# Nanobody design against a CdiA-CT RNase A domain

A lone tyrosine sits among leucines and valines on the strands of this binding site, bordered by polar loops. The target is a bacterial CdiA-CT RNase A domain-containing protein from Acidobacteriota, and the binder is a nanobody (VHH). All structures and effects on binding described here are computed, and none has been tested by experiment.

Target sequence: MRLSTTPAVLLLALGGLVACQPPGSSGASAAAPPQSERSGASSAAGPARDLSQDEAAGGHILRKHVGRTDDELLERLDHERNISGASTYTDRTTAERVVGAAIARSQDRIQHWLNRSGGHPNLVLDYDSDHPIGRTINRGESLSRPCSHALVVLKYDPPSGYYVLTSYPECR

Starting nanobody: EVQLVESGGGLVQAGGSLRLSCAASGSPVSIDQVGWYRQAPGKQRVVVASIDADGDTDYSNSVKGRFTISRDNAKNTVYLQMNSLKPEDTAVYYCWLLDDGGNIYWGQGTQVTVSS

Here is the predicted structure of the unmutated complex.
Amino acid sequence: MRLSTTPAVLLLALGGLVACQPPGSSGASAAAPPQSERSGASSAAGPARDLSQDEAAGGHILRKHVGRTDDELLERLDHERNISGASTYTDRTTAERVVGAAIARSQDRIQHWLNRSGGHPNLVLDYDSDHPIGRTINRGESLSRPCSHALVVLKYDPPSGYYVLTSYPECR
Amino acid sequence: EVQLVESGGGLVQAGGSLRLSCAASGSPVSIDQVGWYRQAPGKQRVVVASIDADGDTDYSNSVKGRFTISRDNAKNTVYLQMNSLKPEDTAVYYCWLLDDGGNIYWGQGTQVTVSS
């Protein structure tokens, strides 16, 4: 005889308590409000670069310069006797964001380079981050150091494009 | 290990000239591109000039017509002829080299000071 079991409502209370975990339920979905908090950084915006397309075109960032351990960097120094250091981005997300930002920041240089009528030597871009983006071990050292500078090398890929040949963190 | 050795820096009056040299030593390296960067005090390192394996060159706008990059493959050396120097050209000049494997090597730098 009692209908009104508080249907309470309670159900209603749900609304106010949008689960701290939106339906996506991954910690990533907490990104919705935090996006404004990241705007405090002075990093140039721009779309993240999909480095898998660059790798397919001839680039070698993902296999050489992403997510490497200190042991892997040391092994690279042992096998590549010519290099003075071995570097890695922290992870793929960082590498793609940094490369995308470097490209976005350099659009005028890139457009002038693409539009020249002569040959197209590789274009080397510099990018500085406010935070460490990866690590480097210099030859003769045994531990990596965090780095906030990146080099990005673009290779002309006619008729009207380019791909990212390589990119890695560099300590200044 | 590959080492880049710069020479030819120094003090020069405005309107003068200098020729920088960069010689690669150590293990043999298949060179894709070589060039020069410069860094003025308190500023970021910026491109000056580059030359690739085909002999194609690139220059920053601030140096076009005044600077000339060239290479001597037999000596494994790259040169930067700097004419009509200005006080704004004062910087540490770094040689750099990109090999076919995508590695970049840097020299220690040579100081160029242009007095007015």

Numbering is sequential along each chain, and every swap is in the binder. Each variant is made from the best design so far and compared with it.

Variant 1. Q33Y+D52V changes CDR1 and CDR2. Binder Q33 rests against target P121 and N122 and hydrogen-bonds to the side chain and backbone of N122, while binder D52 only grazes P121. Computed binding goes down sharply, and the starting design stays. No reliable pose emerges. Tyrosine may be unable to reproduce glutamine's hydrogen bonds, but the two swaps cannot be separated.

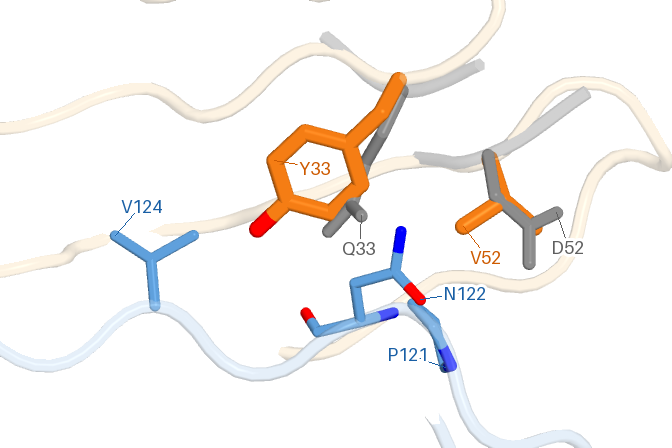
Q33Y+D52V is laid onto the earlier pose near target P121, N122 and V124, with old side chains gray, new ones orange and target residues blue. Throughout, dashed lines are the polar contacts of just the one model drawn; some don't hold up in repeat predictions, and the text doesn't count them.

Variant 2. D58L replaces a CDR2 aspartate that forms a salt bridge with target R116 and touches P121. The swap is predicted to boost binding and is carried forward. Leucine lies against both residues, and the pose shifts, giving up contacts that include a backbone hydrogen bond from binder I104 to target Y168. Nonpolar contact with the proline and the arginine's carbon chain may be worth more than the salt bridge.

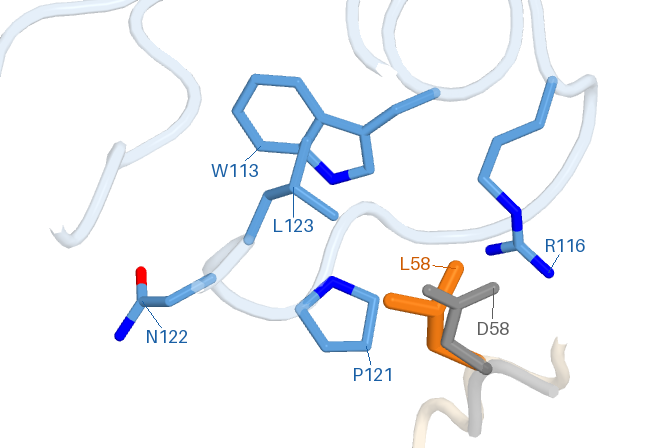
D58L is shown with target W113, R116 and P121.

Variant 3. L58D+N103D removes the leucine lying against target R116 and P121 and changes a CDR3 asparagine that hydrogen-bonds to target R76 and touches I83. Computed binding goes down, so neither swap is kept. Binder D58 and D103 form salt bridges with target R116 and R76, respectively, but D103 also sits near the like charge of target E80. That repulsion may contribute, though losing the leucine could explain the drop alone.

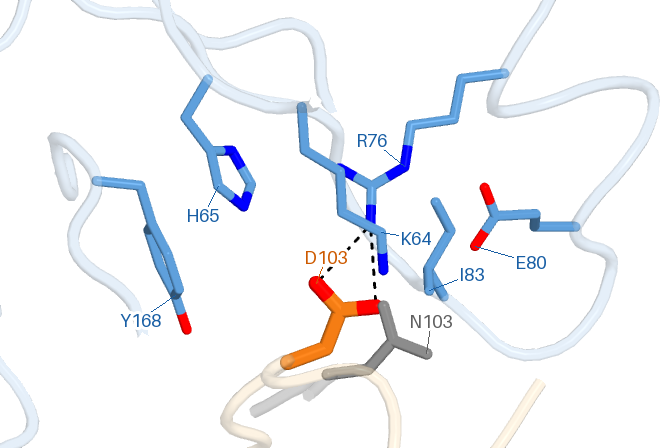
N103D is shown with target R76, E80 and I83.

Variant 4. V29A+Q33N shortens two CDR1 side chains: V29, which brushes target N82, and Q33, the hydrogen-bonding partner of target N122. The pair is predicted to diminish binding greatly and is dropped. There is no dependable pose to inspect. Asparagine keeps the amide but may hold it too far from N122, and the alanine's share is unknown.

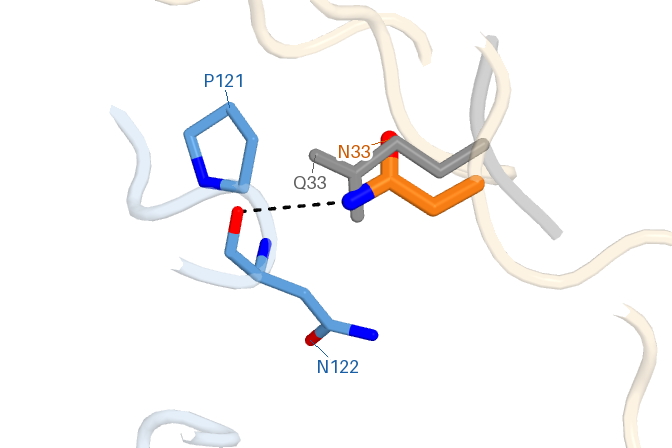
Q33N appears beside target P121 and N122.

Variant 5. Q33T changes only the glutamine that contacts target P121 and N122. Computed binding falls steeply, and Q33 stays. Again the binder has no well-defined placement. This single swap shows that position 33 matters in its own right, probably because bonding to N122 takes both glutamine's reach and its amide.

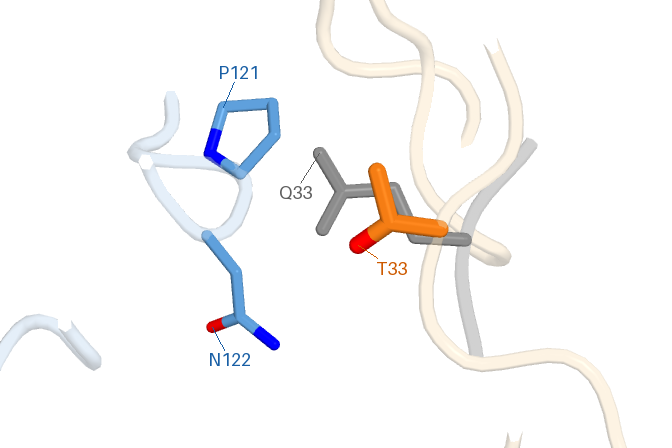
Q33T appears beside target P121 and N122.

Variant 6. L98F enlarges a CDR3 leucine that makes only glancing contact with target N122, V153 and L165. Computed binding goes far down, and the swap is set aside. With no trustworthy pose, contacts cannot explain the loss. The ring may be hard to accommodate in this version of the interface.

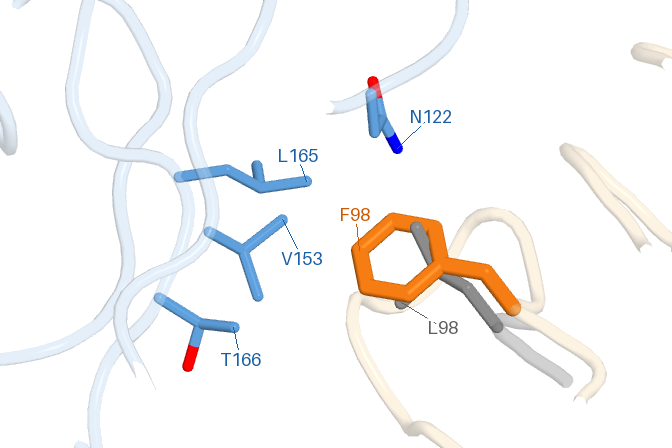
L98F is shown with target N122, V153, L165 and T166.

Variant 7. I104L+Y105W alters neighbors in CDR3, where I104 leans on target Y168 and Y105 on target N82. The pair is predicted to diminish binding severely, leaving the D58L variant as the best design so far. No credible pose results. Leucine's different branching, tryptophan's bulk or both could be responsible.

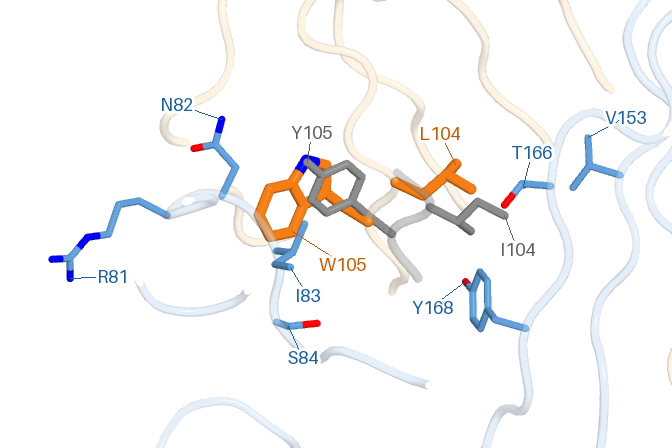
I104L+Y105W is laid onto the earlier pose near target N82, I83, V153 and Y168.

Variant 8. L58V shortens the side chain resting on target R116 and P121. Computed binding goes down, and leucine is retained. Valine scarcely reaches R116, and the pose shifts. Some CDR3 contacts are gained, but losses include a hydrogen bond from binder Q33 to target N122. Position 58 seems to need length as well as nonpolar character.

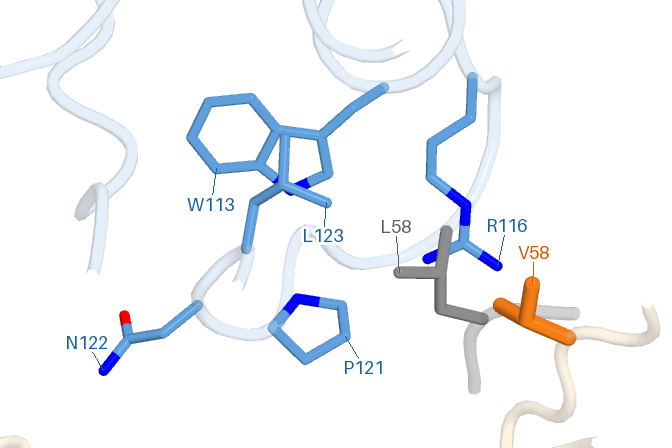
L58V is shown with target W113, R116 and P121.

Variant 9. D56S replaces a CDR2 aspartate lying against target G119 and P121. It is predicted to diminish binding and is not kept. Serine only skims those residues here. Aspartate's size or charge may help seat CDR2 against this target loop.

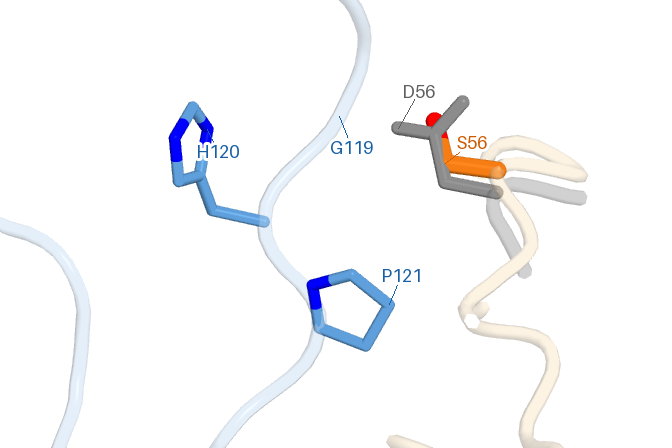
D56S appears next to target G119, H120 and P121.

Variant 10. D52N+I104F changes binder D52, now resting on target P121, and binder I104, which touches target Y168. Computed binding goes up sharply, making this the best design so far. N52 keeps the proline contact. F104 spreads across target V124, L151, V153 and Y168, and its backbone hydrogen-bonds to Y168, while binder Y37 loses contact with V124. An aromatic ring covering these nonpolar strands is a plausible cause, but removing the charge at position 52 may also contribute.

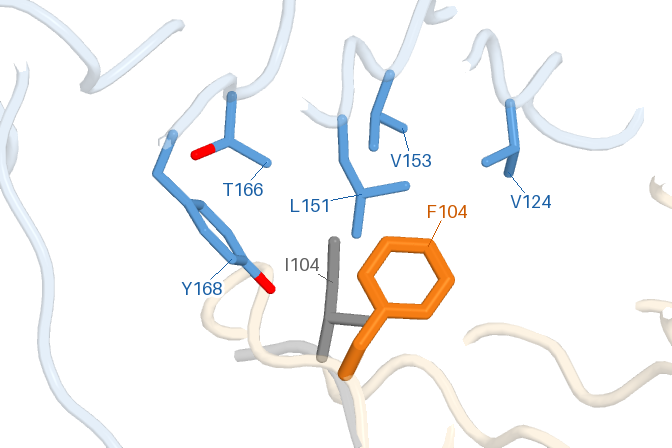
I104F is shown with target V124, L151, V153 and Y168.

Variant 11. G101S adds a side chain to a CDR3 glycine whose backbone hydrogen-bonds to target H60. Computed binding is about the same, so glycine stays. Serine makes backbone hydrogen bonds with target H60 and K64, and its hydroxyl appears to add little.

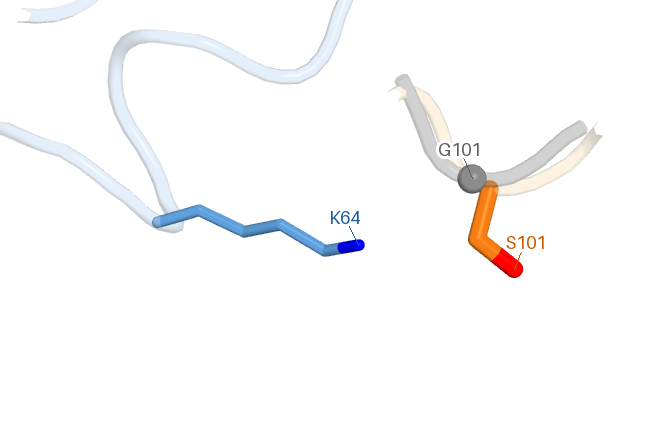
G101S is shown near target K64.

Variant 12. L98F now enters a design carrying N52 and F104, in which the leucine lightly brushes target N122 and V153. This time it is predicted to boost binding and is carried forward. The ring settles against target V153, L165 and T166, although binder G101 loses its hydrogen bond to target H60. Only D52N+I104F separates this design from variant 6. Since F104 also touches V153, it may position CDR3 so that the second ring fits.

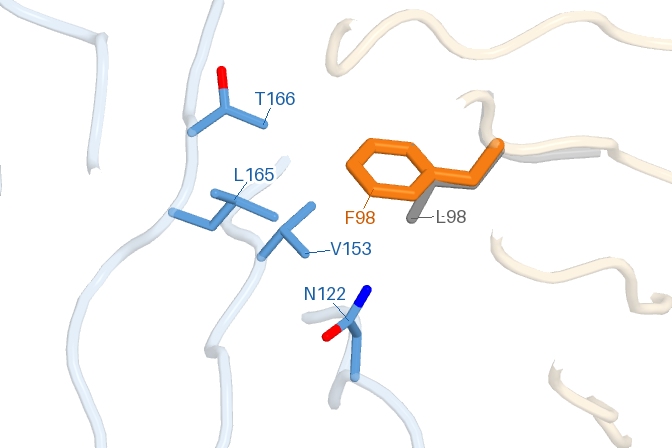
L98F appears among target N122, V153, L165 and T166.

Variant 13. G101D puts a negative charge where the glycine backbone now hydrogen-bonds to target K64. Predicted binding hardly moves, and the swap is not adopted. The backbone bond persists, and binder R45 gains a hydrogen bond to target H149. Aspartate forms no salt bridge with K64, suggesting that it points away.

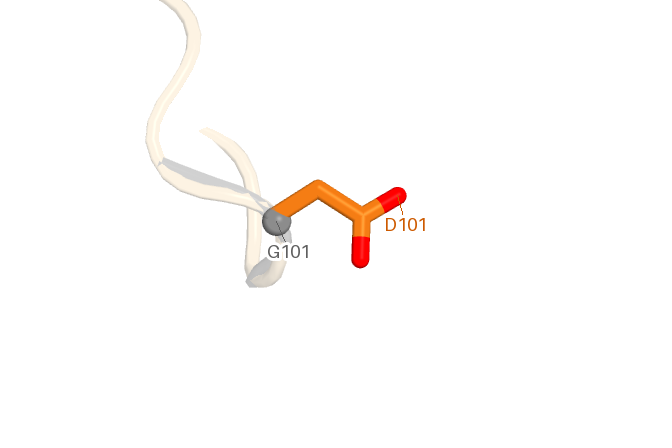
G101D is shown with no target residue close enough to draw.

Variant 14. G101K places a positive charge at the same glycine, the backbone partner of target K64. Computed binding again holds level, and G101 remains. Lysine preserves the bond. Similar results for serine, aspartate and lysine suggest that this position works through its main chain.

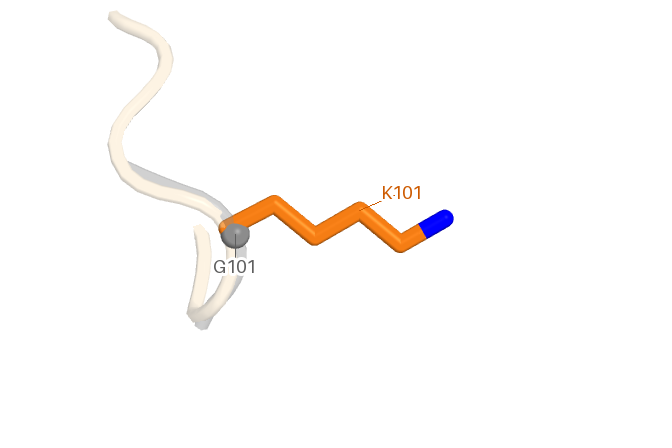
G101K is shown with no target residue within drawing range.

Variant 15. V29N puts a polar side chain in place of the CDR1 valine that now rests on target N82. Predicted binding is essentially unchanged, so valine stays. Asparagine makes only faint contact with N82, while binder Y37 gains a hydrogen bond to target D126. Either the valine contact is minor or the new bond offsets its loss.

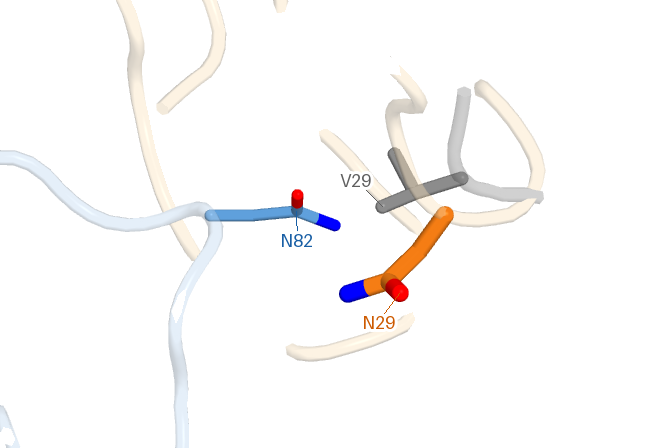
V29N appears beside target N82.

Variant 16. Y105F removes the hydroxyl from a CDR3 ring lying against target N82 and I83. There is little change in computed binding, and tyrosine is retained. Phenylalanine touches the same residues, so the ring probably supplies the useful contact.

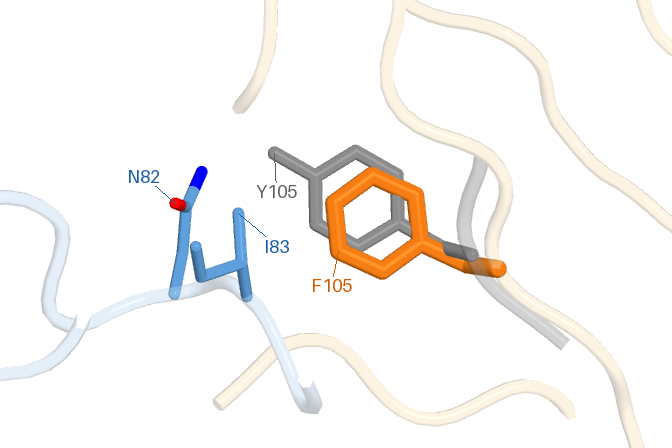
Y105F is shown with target N82 and I83.

Variant 17. D56S again replaces the aspartate against target G119 and P121, now in a binder with N52, F98 and F104. It is predicted to diminish binding greatly, and D56 stays. Serine keeps both contacts, while binder Q33 loses its contact with P121. These small changes do not readily explain so large a drop, though both serine variants suggest that aspartate helps organize the binder around this loop.

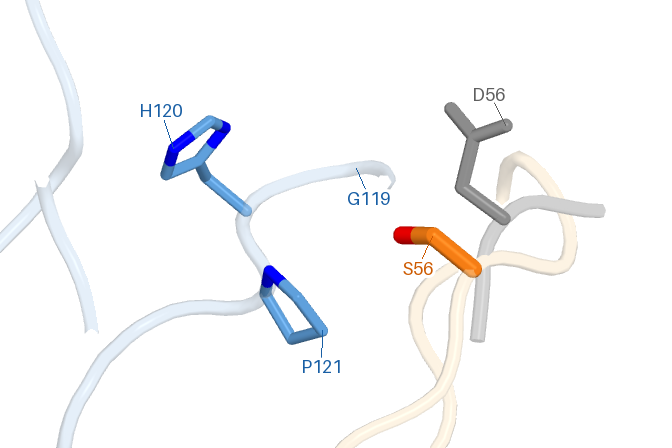
D56S is shown with target G119, H120 and P121.

The best design overall is variant 12, which carries D52N+D58L+L98F+I104F. Its interface is modeled with confidence, and its predicted binding is far better than that of the starting nanobody.

Final nanobody: EVQLVESGGGLVQAGGSLRLSCAASGSPVSIDQVGWYRQAPGKQRVVVASINADGDTLYSNSVKGRFTISRDNAKNTVYLQMNSLKPEDTAVYYCWLFDDGGNFYWGQGTQVTVSS

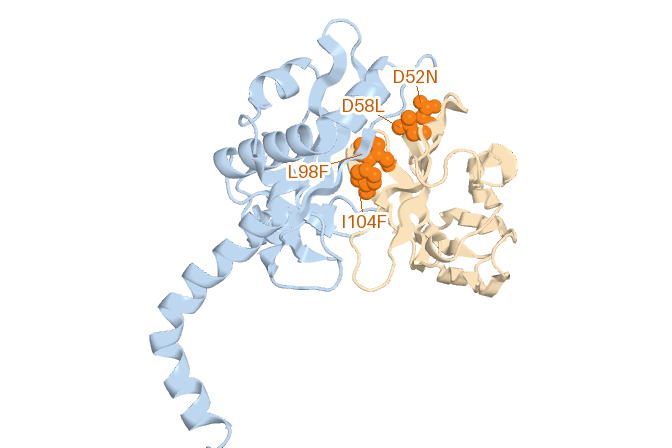
The final complex is shown with the target pale blue, the binder pale orange and the side chains that differ from the start as orange spheres.

Against this target, the predictions favor aromatic coverage of the nonpolar strands. Binder F104 covers target V124, L151 and V153, and binder F98 covers target V153, L165 and T166. F98 is favored only once N52 and F104 are present.

Around target P121, they favor glutamine at binder position 33 to hydrogen-bond with target N122, aspartate at 56, and a leucine at 58 long enough to reach target W113, R116 and P121. Position 105 accepts tyrosine or phenylalanine, and positions 29 and 101 tolerate the swaps tried. Binder framework residues also take part, though they are never varied: R45 forms salt bridges with target D126 and E170, and W106 lies against target L151, E170 and R172.

The predictions argue against replacing Q33, putting serine at 56, or using valine or aspartate at 58, even though aspartate offers a salt bridge. They also disfavor I104L+Y105W as a pair.